The target is an ASCH domain-containing protein from Parachlamydia acanthamoebae.

Target sequence: MLDINVEDQFFKLIKQGKKTVEGRLAKSKFLNLAPGDCLRINNQLIVFVQRVDCYPFFRDMLFHEGLKNVLPGCASLDEGENIYYRFYSREDEKKFGVIAVKLKLE

Starting nanobody, numbered sequentially along the chain: QVQLVETGGGLVQAGGSLRLSCATSGFTFSRTDMGWYRQAPGKERELVASIQADGRAIYADSVKGRFTISRDNAKNTISLEMNSLKPDDTAVYYCNIVAIRFRGLDNWGQGTQVTVSS

The two are predicted to dock like this:
Amino acid sequence: MLDINVEDQFFKLIKQGKKTVEGRLAKSKFLNLAPGDCLRINNQLIVFVQRVDCYPFFRDMLFHEGLKNVLPGCASLDEGENIYYRFYSREDEKKFGVIAVKLKLE
Amino acid sequence: QVQLVETGGGLVQAGGSLRLSCATSGFTFSRTDMGWYRQAPGKERELVASIQADGRAIYADSVKGRFTISRDNAKNTISLEMNSLKPDDTAVYYCNIVAIRFRGLDNWGQGTQVTVSS
């Protein structure tokens, strides 16, 4: 079981089933995630990994996974991209790439 | 090894049409999501259309209604039909795998130049 922390705003959206994809840099503990694995989010919610996909950039992930599925309430790809750059540098994005984790509640 | 070969670019007047083609090899094409990217001089490469293995397509707002991505799993090809071309569509166009498990996307082909004159 992998433990992750998610900002409260996005954590609420995961619990509501509105945010179904979690995006991260493709490094460290995320590289070994596989379908069927469990995530514990904020020490509170257990979800299952439905699938895992990699992208070169966050913008590509937001495009292909769907902005609504990754960042519900976000108005544009530009806004969504800027949200991720508050947490990650462009240099790290280029170095590691991006991993999208499709979440399944229950 | 993954190989991607783009063809079909050229010089066309605004309002014109082109059809790009991408021949692929070295991976299980029928299970792979694919995309068309473009890169104008001095700009970052951007994804403009993608197509899932099952045929579902997604388009950037800037090309929606004008571009159509399609795939042929029997020939391991994807295509981009571009209509109502604008000068802003001028770029080198590349195809590539969009989403892959744990592999970087550094299998870029040479691309195909599309130039739209006013």
């Amino acid at each position: 079981m992998l433990d992750i922390n998610v900002e409260d705003q996005f954590f609420k959206l995961i619990k509501q089933g509105k945010k179904t994809v979690e995006g991260r840099l493709a490094k460290s503990k995320f590289l070994n995630l596989a379908p069927g694995d469990c995530l514990r989010i904020n020490n509170q919610l257990i979800v299952f990994v439905q699938r895992v996909d990699c992208y070169p950039f966050f913008r590509d992930m937001l495009f292909h996974e769907g902005l609504k599925n990754v960042l519900p309430g976000c108005a544009s790809l530009d806004e969504g991209e800027n949200i991720y750059y508050r947490f990650y540098s462009r240099e790290d994005e280029k170095k590691f790439g991006v991993i999208a984790v499709k979440l399944k509640l229950e | 090894q993954v190989q991607l070969v783009e063809t079909g670019g050229g010089l066309v007047q605004a309002g014109g049409s082109l059809r790009l083609s991408c021949a692929t090899s070295g991976f299980t094409f029928s299970r792979t999501d694919m995309g068309w990217y473009r890169q104008a001089p001095g700009k970052e490469r951007e994804l403009v259309a993608s197509i899932q293995a099952d045929g579902r397509a997604i388009y950037a707002d800037s090309v929606k209604g004008r571009f159509t991505i399609s795939r042929d799993n029997a020939k391991n090809t994807i295509s981009l039909e571009m209509n109502s071309l604008k000068p802003d569509d001028t770029a080198v166009y590349y195809c590539n795998i969009v989403a892959i498990r744990f592999r970087g996307l550094d299998n870029w082909g040479q691309g195909t130049q599309v130039t739209v004159s006013s």

All structures and outcomes here are computed: a prediction, not an experiment, decides how each design fares.

Step 1 makes I100R in CDR3 of the binder, and the model predicts much tighter binding following this swap. Both I100 and R100 form a main-chain hydrogen bond with the backbone of target C54, in a strand. The new contacts appear further along the loop, where binder R103 now rests against target F96 and hydrogen-bonds to its backbone. The arginine at 100 may therefore act indirectly, by changing how CDR3 sits. This variant becomes the template, the best design so far, on which the next swap is made and against which it is judged.

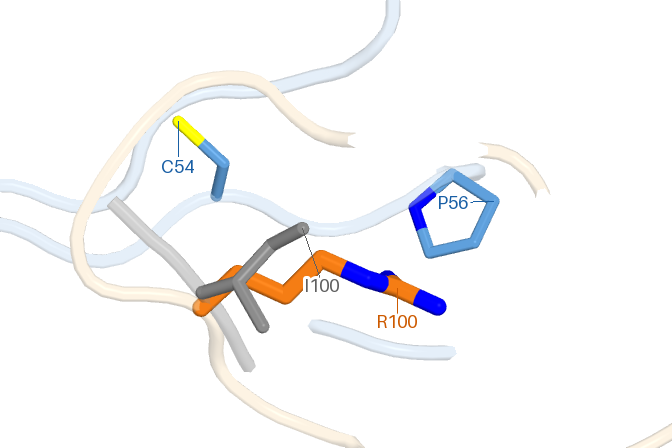
Close-up of I100R with target C54 and P56, showing the old side chain in gray, the new one in orange and the target's residues in blue. Dashes in these pictures mark polar contacts in a single prediction; the description keeps to bonds found in a majority of the models.

Step 2 makes I58F+Y59L in CDR2, and per the model the pair probably lowers affinity a great deal. In the template, binder I58 lies against the helical target residues F63 and H64, while binder Y59 only grazes F63. The variant cannot be placed on the target with confidence, so there are no new contacts to read. A rigid ring may fit poorly where the branched isoleucine sits, but the two swaps are not separated. The template is kept.

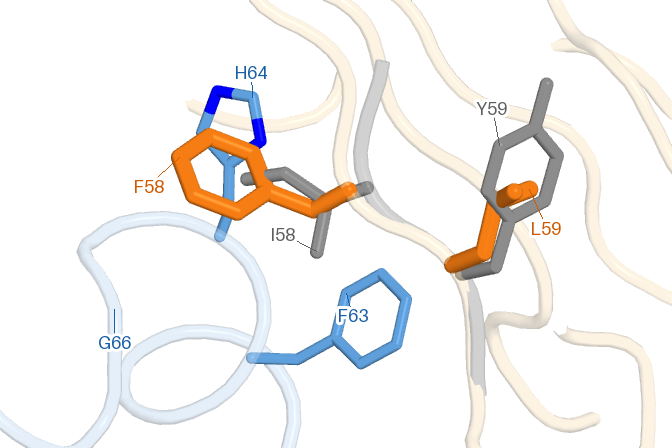
Close-up of I58F+Y59L with target F63, H64 and G66.

Step 3 makes I51F, also in CDR2, and the model says it weakens the interface. Binder I51 has no consistent contact with the target, and F51 adds only a glancing one with target H64, so the contacts do not explain the loss. This position usually points into a nanobody's core, where a larger ring could disturb the neighbors that do bind. I51 stays.

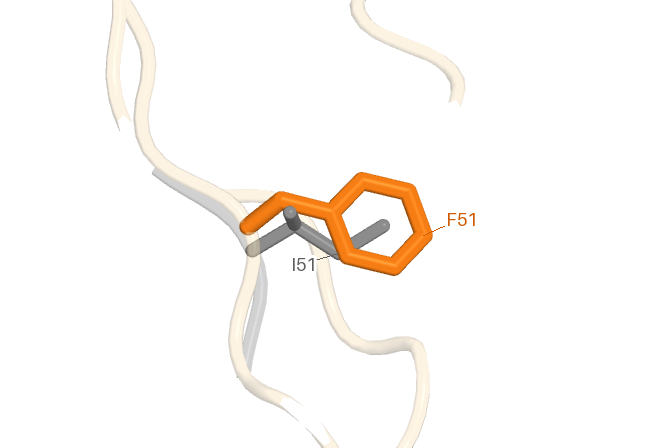
Close-up of I51F, with no target residue near enough to be drawn.

Step 4 combines I58P in CDR2 with R103G in CDR3, and the resulting binder is predicted to hold the target less tightly. Binder P58 keeps the contact with target F63 but loses the one with H64. Binder R103 lies against target A26 and F96 in the template and hydrogen-bonds to the backbones of K95 and F96, whereas G103 merely brushes target C54. Both swaps remove contacts, and both alter backbone freedom, proline restricting it and glycine increasing it. Either could account for the decline, and neither is carried forward.

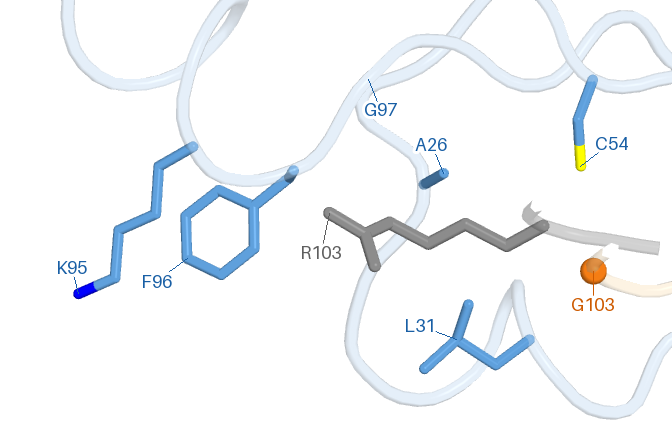
Close-up of R103G with target A26, L31, C54, K95, F96 and G97.

Step 5 pairs D33N in CDR1 with A99S in CDR3, which in the model probably reduces affinity sharply. In the template, binder D33 sits against target H64 and hydrogen-bonds to it, and binder A99 lies on the strand residues D53 and Y55 of the target. No reliable bound arrangement emerges for the variant. Both swaps are small, but asparagine removes a negative charge that may suit the histidine, and serine puts a hydroxyl into what may be a snug site for a methyl group. Their shares of the loss are unknown, and the template stands.

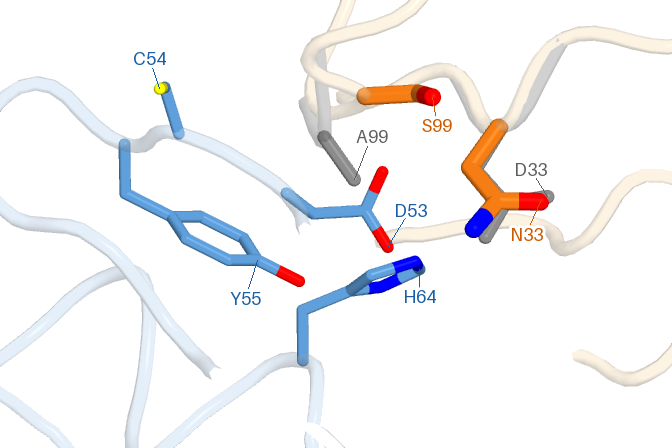
Close-up of D33N+A99S with target D53, C54, Y55 and H64, the variant being laid onto the earlier design's pose.

Step 6 makes S50P+V98I, in CDR2 and CDR3, and the model indicates a far weaker interface. Binder S50 is a second hydrogen-bonding partner for target H64, and binder V98 touches both Y55 and H64, linking the target's strand to its helix. With the swaps, the position of the binder becomes uncertain. Proline has no hydroxyl and fits strands poorly, while isoleucine adds a carbon where space may be limited. Either is a plausible cause, and both are dropped.

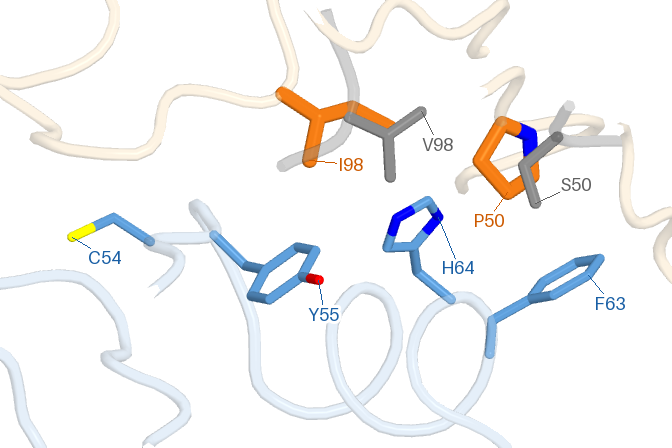
Close-up of S50P+V98I with target C54, Y55, F63 and H64.

Step 7 introduces Q52K in CDR2 and L105F in CDR3, after which the binder is expected to bind more tightly. Binder L105, which touches target P56 in the starting design, has no persistent contact in the template. F105 spreads across target C54, Y55 and P56, a largely nonpolar surface well suited to a flat aromatic ring. Binder K52 makes fuller contact with target H64 than Q52 does, although it also brings a positive charge near target R51. The added packing plausibly outweighs that repulsion, but neither swap is tested alone. Both enter the template.

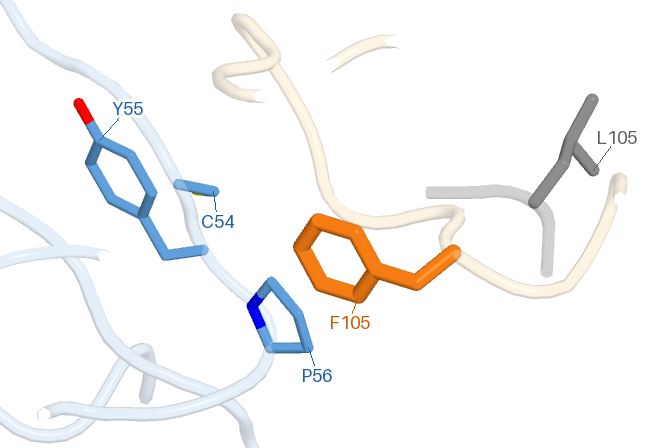
Close-up of L105F with target C54, Y55 and P56, the old binder being laid onto the new pose.

Step 8 makes S50H+A99S, and per the model affinity probably falls steeply. Binder S50 again gives up the hydroxyl that bonds to target H64, this time for a bulky ring, and binder A99 again turns polar beside target D53 and Y55. The prediction settles on no trustworthy complex. Because S50 is also replaced in step 6 and A99S also appears in step 5, the result casts suspicion on both swaps without singling out either. The template is unchanged.

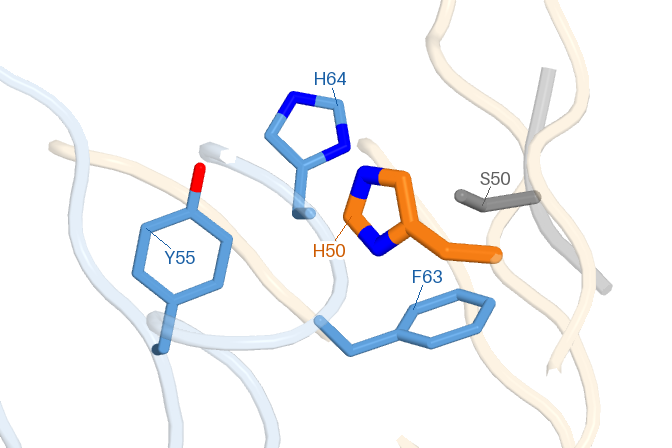
Close-up of S50H with target Y55, F63 and H64.

Step 9 joins Y59V in CDR2 to R101K in CDR3, and the model says they strengthen the interface. Binder R101 rests against target P35, whereas K101 forms a salt bridge with target D53 and a hydrogen bond to the backbone of target V52. Its compact amino group appears well placed to serve both partners on this strand. Binder V59, like the tyrosine before it, only skims target F63, but neighboring binder A60 regains the contact with F63 that it has in the starting design. The gain could come from either site, and both swaps are carried forward.

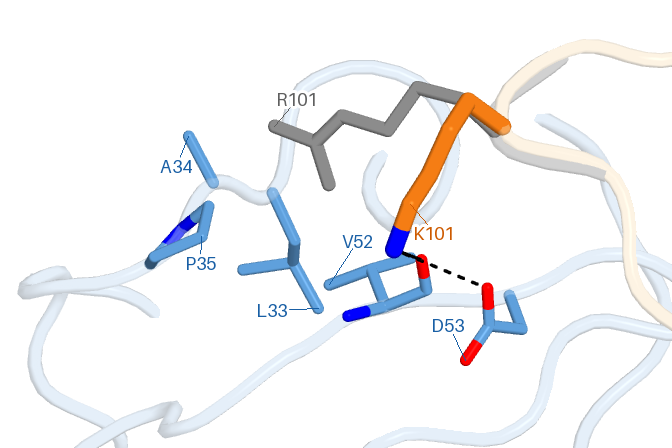
Close-up of R101K with target L33, A34, P35, V52 and D53.

Step 10 makes D33N+F105G, and following these swaps the binder is predicted to bind far less tightly. The pair removes the charge from binder D33, a hydrogen-bonding partner of target H64, and the whole ring from binder F105, which covers target C54, Y55 and P56. The variant has no dependable placement on the target. This is another large loss involving D33N, but removing the ring could be sufficient by itself. The template retains both residues.

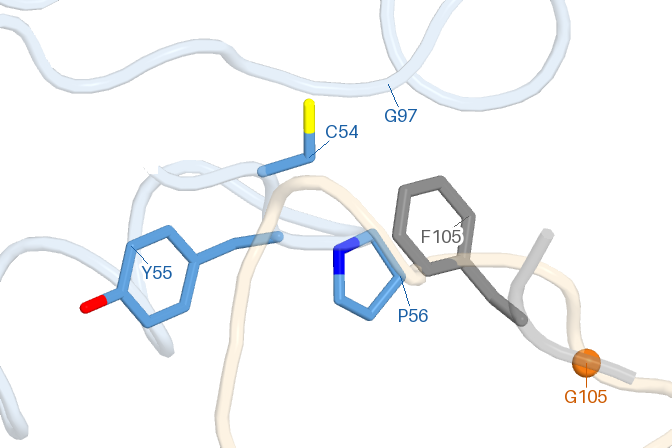
Close-up of F105G with target C54, Y55, P56 and G97, the variant being laid onto the earlier design's pose.

Step 11 makes the single swap R100L, which according to the model probably lowers affinity. Binder L100 preserves the backbone hydrogen bond to target C54, but binder R103 loses its contact with target A26. As in step 1, a change at position 100 shows up three residues away, and an aliphatic side chain does worse than arginine. R100 is kept.

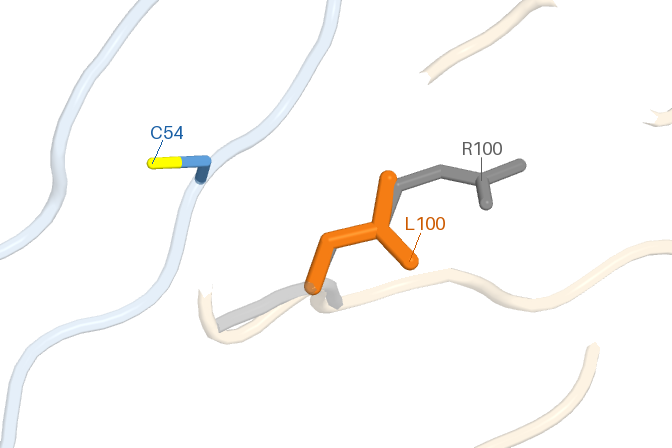
Close-up of R100L with target C54.

Step 12 makes R100G, and the model says this weakens the interface. The backbone bond to target C54 survives even without a side chain, while binder R103 again loses touch with target A26. Isoleucine, leucine and glycine all trail arginine here, so hydrophobic bulk alone is unlikely to be the problem. Arginine's length or charge may help to position the loop, though no direct side-chain contact shows how. The template stays as it is.

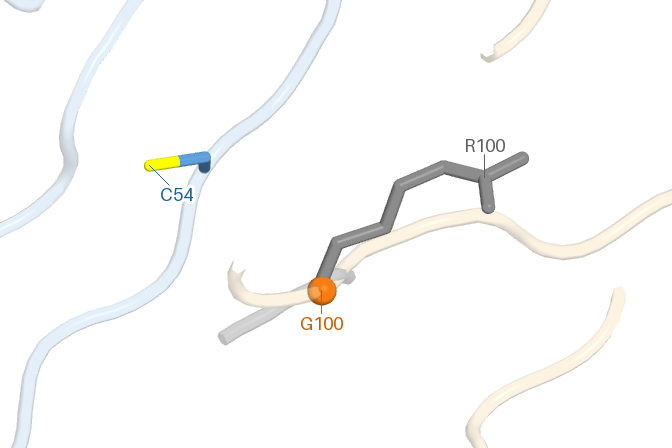
Close-up of R100G with target C54.

Step 13 makes F102V in CDR3, and the binder is expected to hold the target about as tightly as the template does. Binder F102 has only a marginal contact with target C54, and V102 has no lasting contact at all. Despite its size, the ring seems to contribute little. With no clear gain, the swap is not adopted.

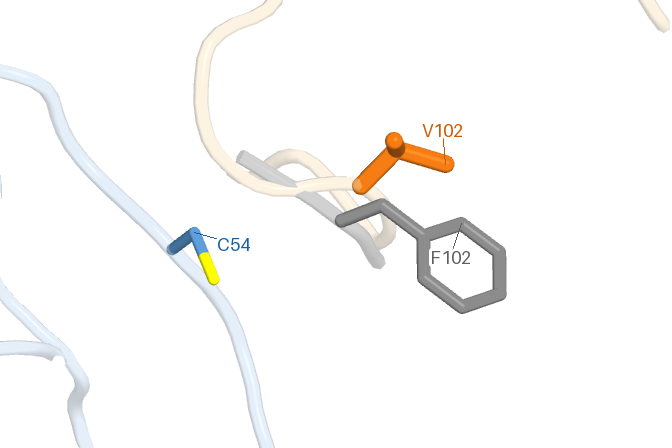
Close-up of F102V with target C54.

Step 14 makes F102G, which per the model probably has little effect on affinity. Binder G102 grazes target C54 much as the phenylalanine does. Binder K52 is no longer close to the like-charged target R51, but this brings no evident net benefit. Together with step 13, the result suggests that position 102 needs no large side chain. F102 remains in the template.

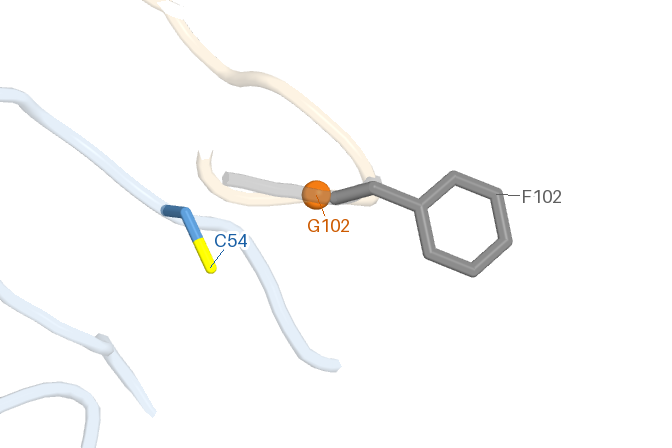
Close-up of F102G with target C54.

Step 15 makes K101R+F105Y, and the model reports a weaker interface. The restored binder R101 keeps the salt bridge with target D53 but lacks lysine's hydrogen bond to the backbone of target V52. Binder Y105 does not maintain the contacts of F105 with target C54, Y55 and P56, and binder R103 loses target A26. The added hydroxyl may be hard to accommodate on that nonpolar surface, although its effect cannot be separated from the change at 101. Neither swap is kept.

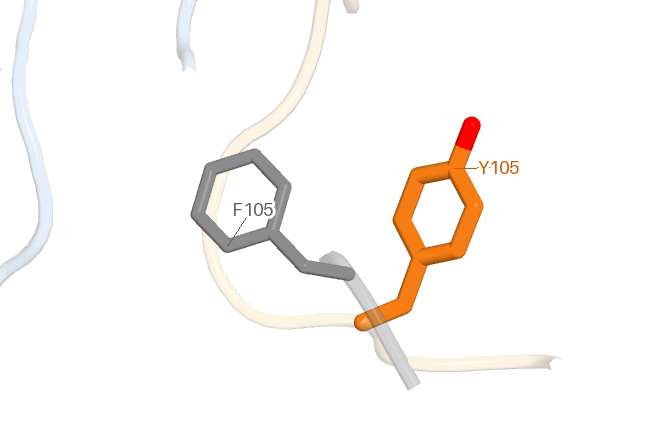
Close-up of F105Y, with the old binder laid onto the new pose and no target residue near enough to be drawn.

Step 16 makes R103L, after which predicted binding is about as tight as the template's. In this template, binder R103 simply lies against target A26, without the backbone hydrogen bonds seen earlier. L103 keeps that contact and adds one with target C54. Nonpolar bulk thus appears able to replace the charged side chain here, which is compatible with the loss seen when glycine is one of the swaps in step 4. The template is retained.

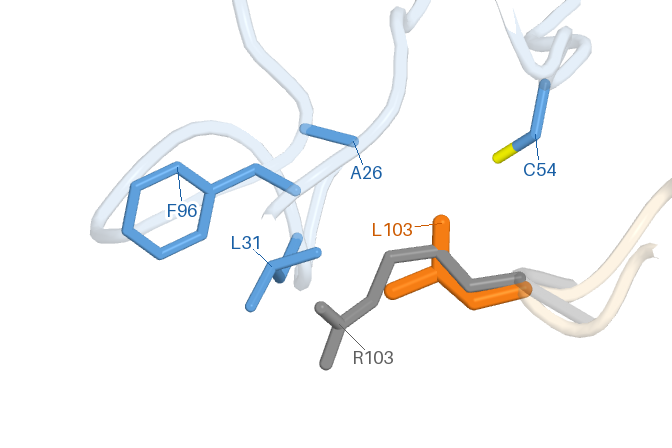
Close-up of R103L with target A26, L31, C54 and F96.

The best design overall is the template from step 9, carrying Q52K+Y59V+I100R+R101K+L105F. Its interface is modelled with confidence, and it is predicted to bind far better than the starting nanobody.

Final sequence: QVQLVETGGGLVQAGGSLRLSCATSGFTFSRTDMGWYRQAPGKERELVASIKADGRAIVADSVKGRFTISRDNAKNTISLEMNSLKPDDTAVYYCNIVARKFRGFDNWGQGTQVTVSS

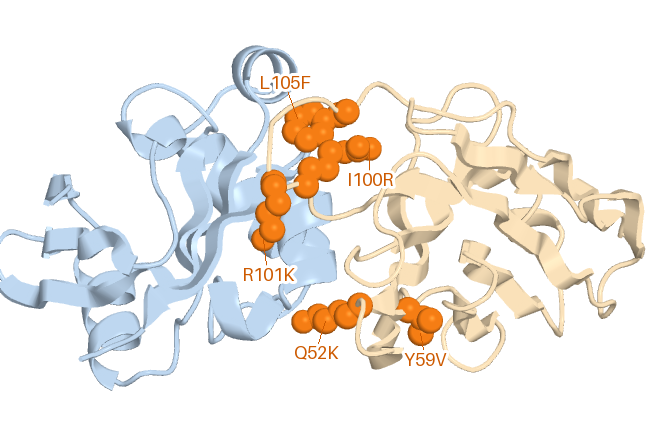
The whole final complex, with the target in pale blue, the binder in pale orange and the side chains that differ from the start as orange spheres.

For this target, the predictions favor a binder that engages both the helix bearing F63 and H64 and the stretch from V52 to P56. At the helix, binder D33 and S50 supply short hydrogen-bonding side chains for target H64, and K52 lies against it. Binder L47, I58 and A60 provide aliphatic contact with target F63, and framework E44 adds a salt bridge to target R90. Along the strand, the favored CDR3 has small nonpolar V98 and A99 against target Y55, a backbone bond from position 100 to target C54, lysine at 101 for target V52 and D53, and phenylalanine at 105 over target C54, Y55 and P56. Arginine at 100 is the one improvement isolated by single swaps. Binder position 102 tolerates valine or glycine, and 103 accepts leucine as well as arginine beside target A26.

The predictions argue against phenylalanine at binder position 51 and against isoleucine, leucine or glycine at 100. They also favor leaving binder D33, S50, I58, V98 and A99 alone and avoiding glycine or tyrosine at 105, although that evidence comes entirely from paired swaps.